The target is the tail fiber assembly protein from Enterobacter.

Target sequence: MKTTGIFKIYKPDNIQLEKDAEIIRENTGMDIIFLRDPNGELWHEAQYLFDKDTLKIAFDENDVIVMLSEDATFLNPVNCAVAEVKKDNVPAGVDESQTWMYRDGEIIPRIYTQDEFIAQAEAMKQQLMADTSSIIAPLQDAVDIGEATDAEVSSLHGWKKYRVLLNRVDISKAPDIEWPELPEDVA

Starting binder sequence: QAKRTRKELWRAYFEAYKELKEVYKELLAQGVDPDSPVMKLIQMADLYGLGDPDKLKAFVEQLKQ

All structures and effects described here are computed predictions, and no binding was measured.

## Phe14→Lys

With Phe14→Lys, in the binder's first helix, the modelled interaction gets stronger than in the starting design. The phenylalanine lies against target Phe74, whereas the lysine gives up that contact and forms a salt bridge with target Glu96. A flexible, charged side chain may suit this spot beside an acid, or the ring may simply have been a poor fit. This mutant becomes the current lead.

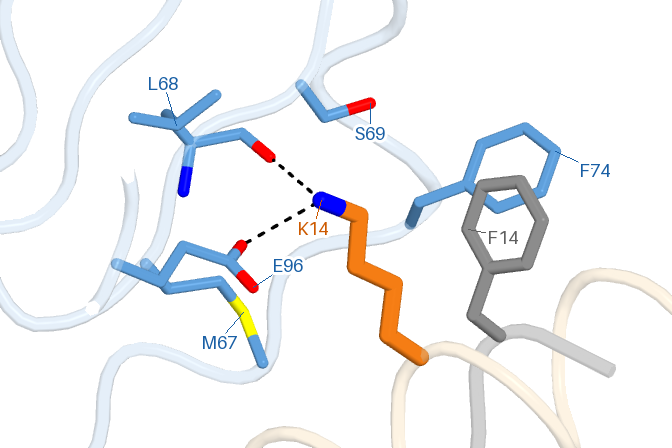
Phe14→Lys, with the old side chain in gray, the new one in orange, and target Met67, Leu68, Ser69, Phe74 and Glu96 in blue. Throughout, dashed lines are the polar contacts of just the one model drawn; the discussion ignores those that don't recur across predictions.

## Tyr17→Lys

One turn along the same helix comes Tyr17→Lys, and the modelled interface improves greatly. Both side chains rest on target Phe74, but the lysine also donates a hydrogen bond to the backbone of target Thr73. Nearby, binder Lys14 settles against target Met67. Lysine probably suits the site because its methylene groups can cover the ring while its amine remains free to reach polar partners or water. The change is carried forward.

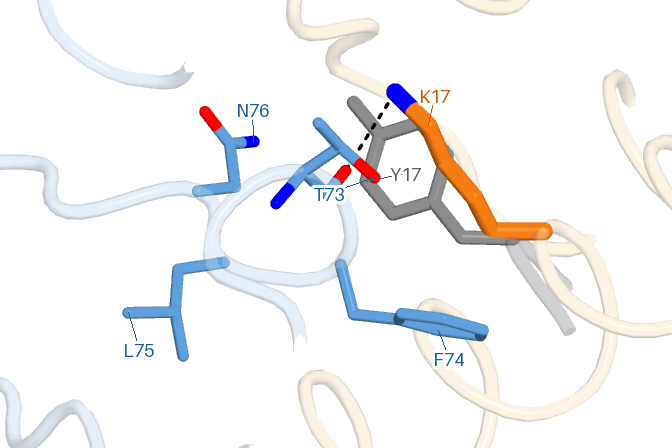
Tyr17→Lys beside target Thr73, Phe74, Leu75 and Asn76.

## Lys21→Arg

Lys21→Arg, further along helix 1, leaves the modelled interaction about as strong as in the current lead. Arginine keeps the hydrogen bond to target Thr73 and the contact with Phe74, and adds a salt bridge to target Asp71. Elsewhere, binder Leu41 reaches target Ile24, but binder Lys14 loses its bridge to target Glu96. The gains and the loss may cancel, and Lys21 stays.

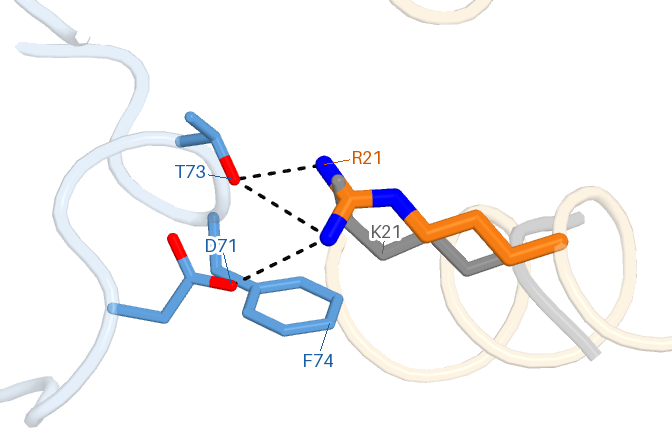
Lys21→Arg with target Asp71, Thr73 and Phe74.

## Arg6→Gln

Near the start of helix 1, Arg6→Gln makes no appreciable difference to the modelled interface. Neither side chain holds a consistent contact with the target in this comparison, so there seems little to gain or lose. The current lead keeps its arginine.

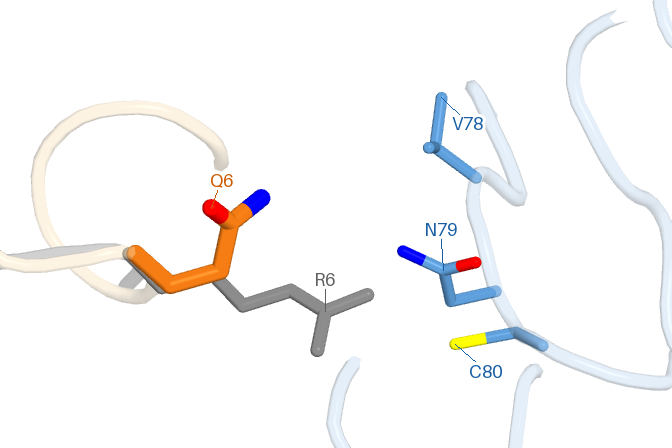
Arg6→Gln, shown with target Val78, Asn79 and Cys80.

## Lys7→Ile

The mutant Lys7→Ile has much the same modelled strength as the current lead. Lysine and isoleucine alike only graze the target loop of Glu96, Ser97 and Gln98, a polar stretch that offers a branched hydrocarbon little to bury itself against. Binder Trp10 slips away from target Val66 at no evident cost. The change is not kept.

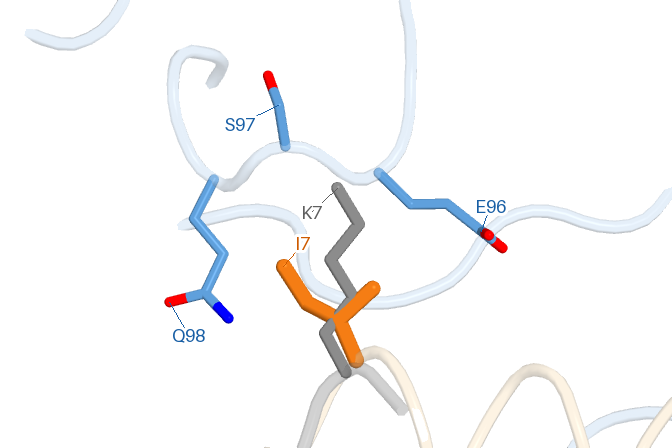
Lys7→Ile near target Glu96, Ser97 and Gln98.

## Leu47→Pro + Tyr48→Ala

When Leu47→Pro + Tyr48→Ala are made together, where helix 2 runs into the following loop, the modelled interface deteriorates sharply. In the current lead, binder Tyr48 nestles among target Leu17, Asp20, Ile32, Phe34 and His44 and hydrogen bonds to Asp20. Alanine reaches only Ile32. Proline preserves the contact with target His44 and the backbone hydrogen bond to Gln47, but loses the leucine's contact with the target's own Tyr48.

Helix 1 also sheds contacts at binder Trp10, Tyr13 and Lys14, and new ones from binder Leu41, Asp46 and Lys55 do not compensate. Both the vacated aromatic site and proline's constraint on the backbone could contribute, and this mutant cannot separate them. Neither change is retained.

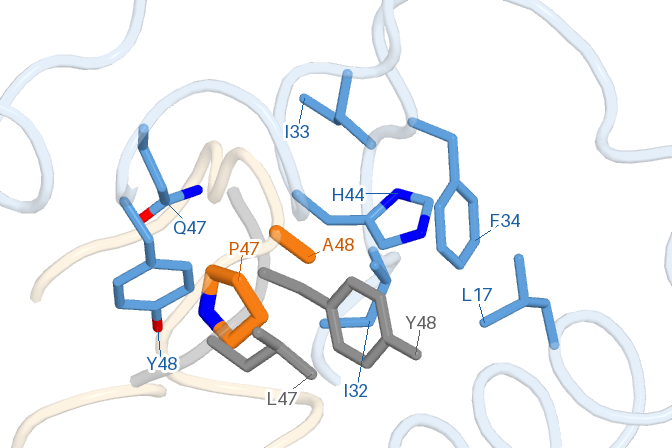
Leu47→Pro + Tyr48→Ala among target Leu17, Ile32, Ile33, Phe34, His44, Gln47 and Tyr48.

## Lys18→Leu

Back in helix 1, Lys18→Leu neither strengthens nor weakens the modelled interaction noticeably. Leucine leans on target Phe74 just as lysine does, which suggests that the aliphatic part of the side chain is what the ring sees and that the charge matters little. Lys18 remains.

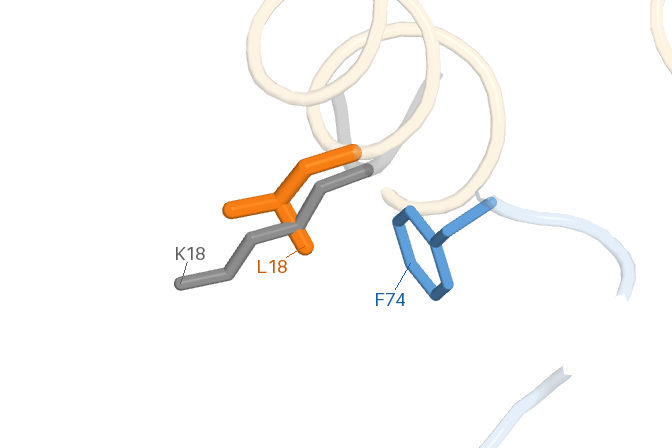
Lys18→Leu next to target Phe74.

## Leu47→Lys + Leu50→Ile

Leu47→Lys + Leu50→Ile alters the end of helix 2 and the loop after it, and the modelled interaction gets stronger. Lys47 keeps the contact with target His44 and the backbone hydrogen bond to Gln47, while letting go of target Tyr48. Ile50 still meets target Met30 and keeps the backbone hydrogen bond to Asn76, but no longer touches target Ile32.

No new contact appears, so the contacts do not explain the gain, and neither change can be credited alone. Both pass into the current lead.

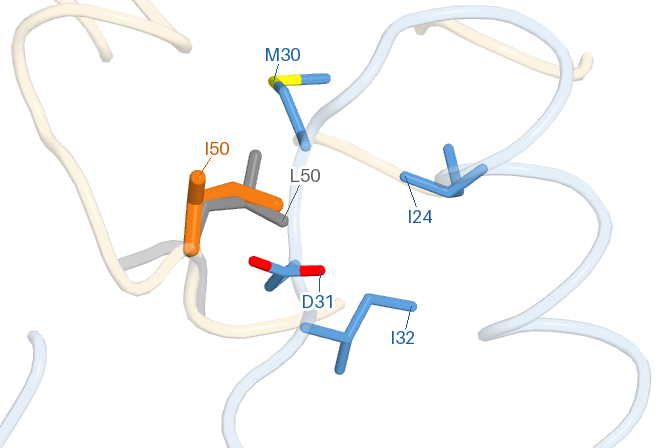
Leu50→Ile with target Ile24, Met30, Asp31 and Ile32.

## Leu41→Ile + Ile50→Arg

The pair Leu41→Ile + Ile50→Arg weakens the modelled interaction. In helix 2, Ile41 holds on to target Asn27 but loses Thr28. In the loop, Arg50 keeps the backbone hydrogen bond to target Asn76 but leaves Met30, and the main-chain hydrogen bond between binder Gly51 and target Asp31 disappears.

Binder Lys17 regains its bond to the backbone of target Thr73, which the current lead no longer shows, but this is not enough. A charged group in the hydrophobic patch around target Met30 plausibly unsettles the loop, though the change at 41 may share the blame. The mutant is set aside.

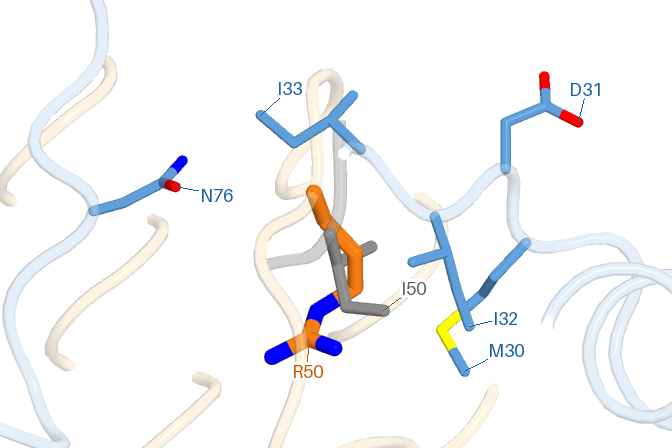
Ile50→Arg with target Met30, Asp31, Ile32, Ile33 and Asn76.

## Arg6→Asn

After Arg6→Asn, the modelled interface is essentially as good as before. In the current lead, Arg6 now forms a salt bridge with target Asp60, lies along Val66 and hydrogen bonds to Gln98, and the shorter asparagine sustains none of this. Those losses would suggest a penalty, but the arginine's contacts come and go between models and may be worth little. Arg6 is left in place.

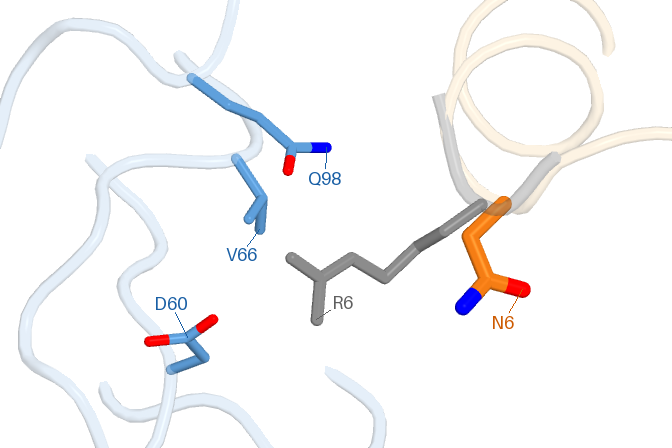
Arg6→Asn with target Asp60, Val66 and Gln98.

## Phe59→Leu

In helix 3, Phe59→Leu causes the modelled interface to deteriorate. The phenylalanine spans target Thr28 and Met30, while the smaller leucine reaches only Thr28. Aromatic rings pair well with methionine, and losing that cover is the likely cost, even though binder Lys17 again bonds to the backbone of target Thr73. The current lead keeps Phe59.

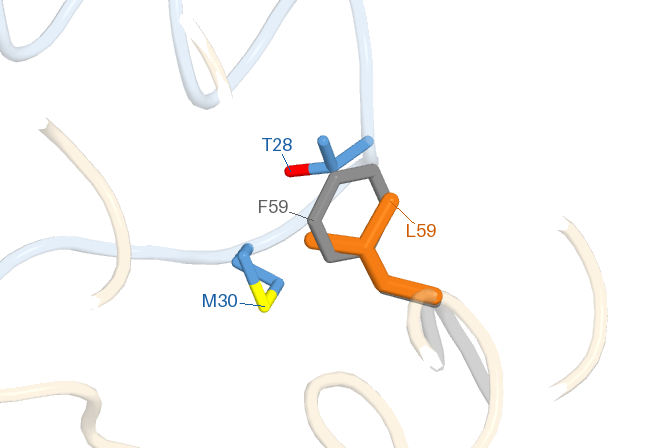
Phe59→Leu beside target Thr28 and Met30.

## Gly49→Val

Gly49→Val, in the binder's loop, leaves the modelled interaction roughly level. The main-chain hydrogen bond with target Ile33 survives, and the new side chain touches target Ile33 and Asn76. However, neighbouring binder Ile50 loses its backbone hydrogen bond to Asn76. There appears to be room for a side chain here, with the added packing perhaps offset by the lost bond. Glycine stays.

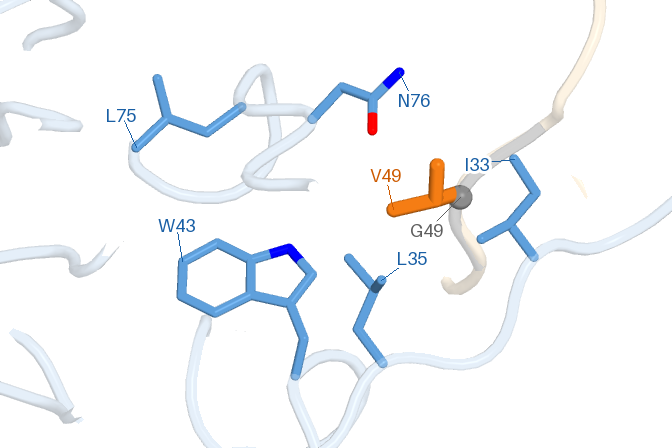
Gly49→Val with target Ile33, Leu35, Trp43, Leu75 and Asn76.

## Tyr48→Ala

With Tyr48→Ala on its own, the modelled interaction gets weaker. Alanine again touches only target Ile32, giving up Leu17, Phe34, His44 and Asp20, including the hydrogen bond. The effect spreads: binder Met44 loses target Ile23, binder Ile50 loses target Met30, and binder Leu41 trades target Thr28 for Ile24. The bond from binder Lys17 to target Thr73 returns without making up the difference.

The tyrosine therefore seems both to fill its own site and to seat its neighbours. The drop is smaller than with Leu47→Pro alongside, hinting that proline did additional harm, although the two mutants come from different leads. Tyr48 is retained.

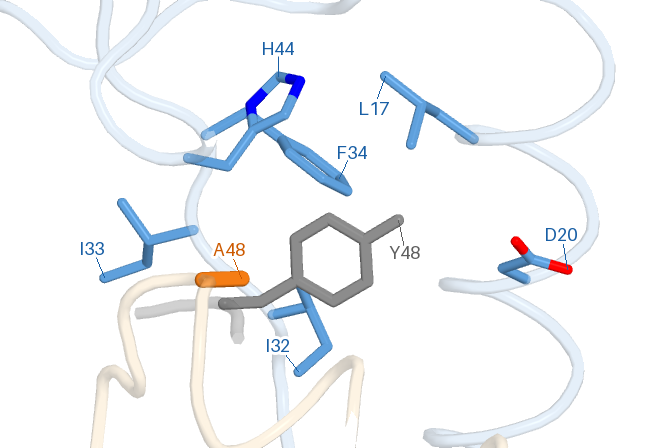
Tyr48→Ala among target Leu17, Asp20, Ile32, Ile33, Phe34 and His44.

## Lys7→Tyr + Lys55→Arg

Combining Lys7→Tyr + Lys55→Arg, in helices 1 and 3, has no clear effect on the modelled interface. Tyr7 rests against target Glu96, which the lysine only brushed, and binder Arg11 forms a salt bridge with the same glutamate. Arg55 preserves the hydrogen bond to the backbone of target Gly29 but loses contact with Met30. The two changes may offset each other or may each be neutral, and neither is carried forward.

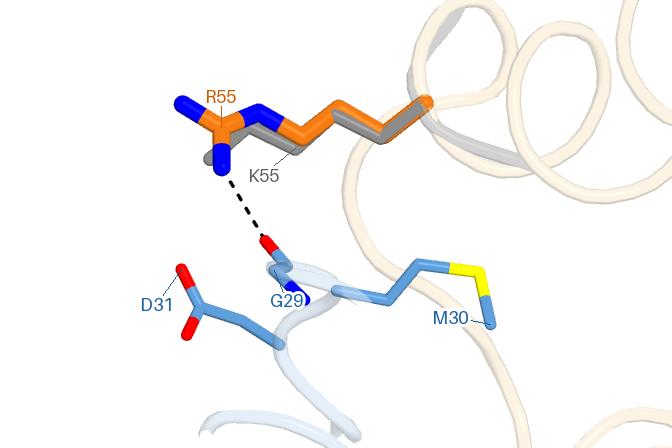
Lys55→Arg beside target Gly29, Met30 and Asp31.

## Lys7→Thr

For Lys7→Thr, the modelled interaction holds about steady. Threonine makes a hydrogen bond to target Gln98, where lysine only skims the loop. Such a bond at the rim of an interface competes with water, which may be why it brings no advantage. The current lead is unchanged.

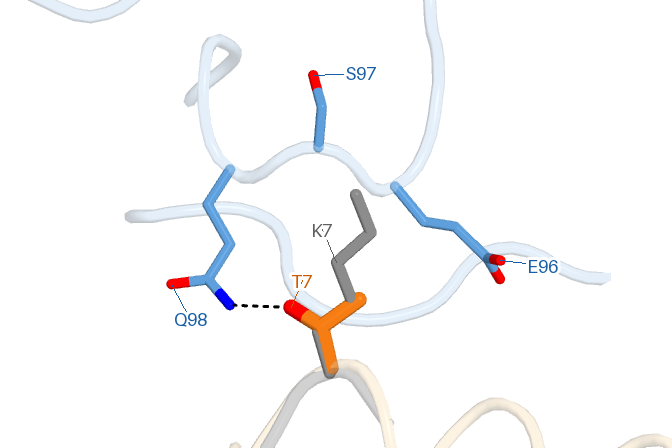
Lys7→Thr with target Glu96, Ser97 and Gln98.

## Lys14→Met

Lys14→Met gives a modelled interface on a par with the current lead. The lysine lies against target Met67, hydrogen bonds to the backbone of Leu68 and pairs with Glu96. Methionine drops the polar contacts and sits against target Met67 and Phe74. Meanwhile binder Arg11 takes over the salt bridge to Glu96, and binder Lys7 moves against that residue too, which may cover the loss. Lys14 stays.

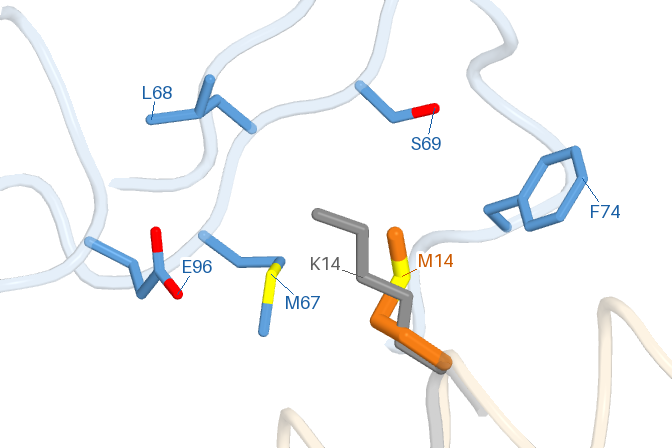
Lys14→Met with target Met67, Leu68, Ser69, Phe74 and Glu96.

## Lys7→Met

With Lys7→Met, the strength of the modelled interaction hardly moves. Like lysine, methionine makes only glancing contact with target Glu96, Ser97 and Gln98. Position 7 appears too peripheral for its side-chain chemistry to count for much, and the change is not adopted.

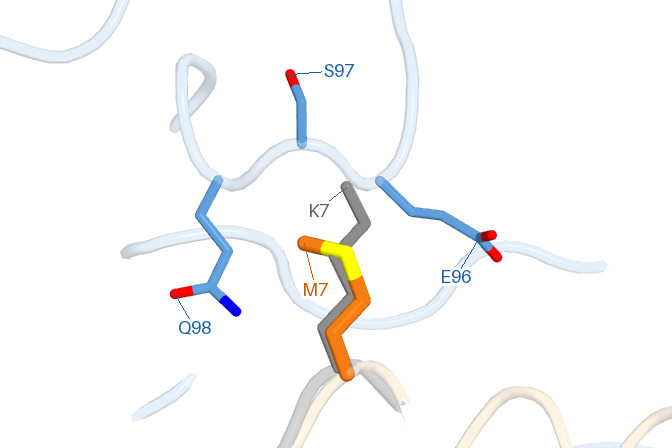
Lys7→Met near target Glu96, Ser97 and Gln98.

## Lys14→Asn

Lys14→Asn leaves the modelled interaction at about the same strength. Asparagine loses the lysine's contacts with target Met67, Leu68 and Glu96 and only just reaches Phe74, while binder Arg11 again pairs with Glu96.

Since lysine, methionine and asparagine fare alike, the earlier gain from Phe14→Lys probably does not depend on lysine itself. It more likely reflects removal of the ring, or the pairing of target Glu96 with a basic residue from either position 11 or 14. The current lead keeps Lys14.

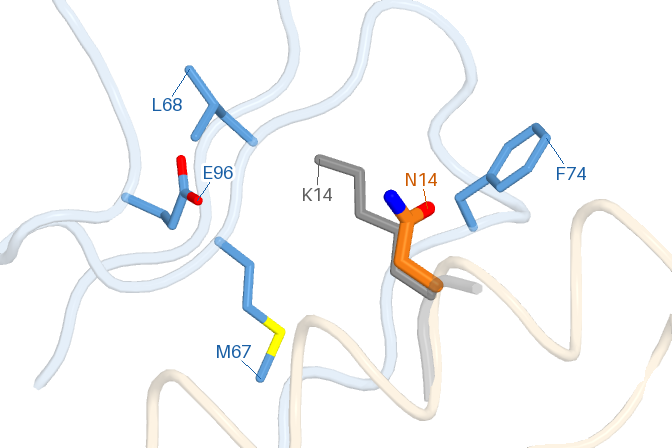
Lys14→Asn with target Met67, Leu68, Phe74 and Glu96.

## The best design and what the target favors

The best design of the series carries Phe14→Lys + Tyr17→Lys + Leu47→Lys + Leu50→Ile. Its modelled interaction is much stronger than that of the starting design, and its interface is predicted with confidence.

Final binder sequence: QAKRTRKELWRAYKEAKKELKEVYKELLAQGVDPDSPVMKLIQMADKYGIGDPDKLKAFVEQLKQ

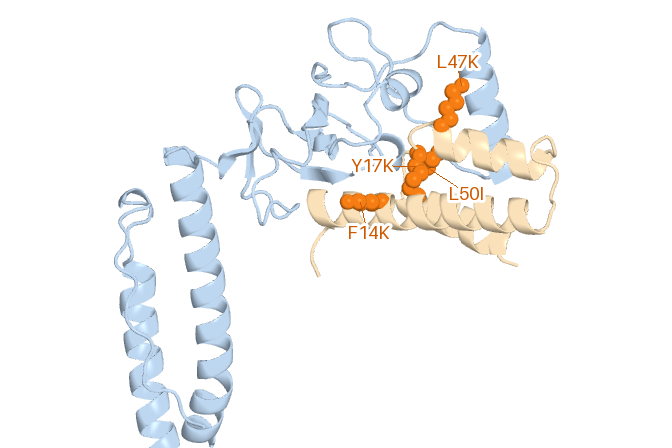
The whole final complex, with the target in pale blue, the binder in pale orange and the side chains that differ from the start as orange spheres.

The predictions favor a binder anchored by the loop after helix 2. Tyrosine at 48 fills the site formed by target Leu17, Ile32, Phe34 and His44 and offers its hydroxyl to Asp20, while the backbone at binder positions 49 and 51 pairs with target Ile33 and Asp31. Beside this, target Met30 is best covered by an aliphatic residue at 50 and an aromatic ring at 59, with binder Lys55 and Leu56 also in contact. Binder Leu41 and Met44 lie along the target helix from Asp20 to Thr28. Lysine at 47 and isoleucine at 50 are favored as a pair.

On helix 1, the predictions favor lysine over tyrosine at 17, against target Phe74, the largest improvement in the series. At 14 they accept lysine, methionine or asparagine, each with a basic binder residue meeting target Glu96, while phenylalanine does less well than lysine. Positions 6, 7, 18, 21 and 49 tolerate the substitutions tried, and extra contacts there bring no predicted gain. The changes to avoid are trimming the rings at 48 or 59 and, less certainly because they appear only in double mutants, proline at 47, arginine at 50 and isoleucine at 41.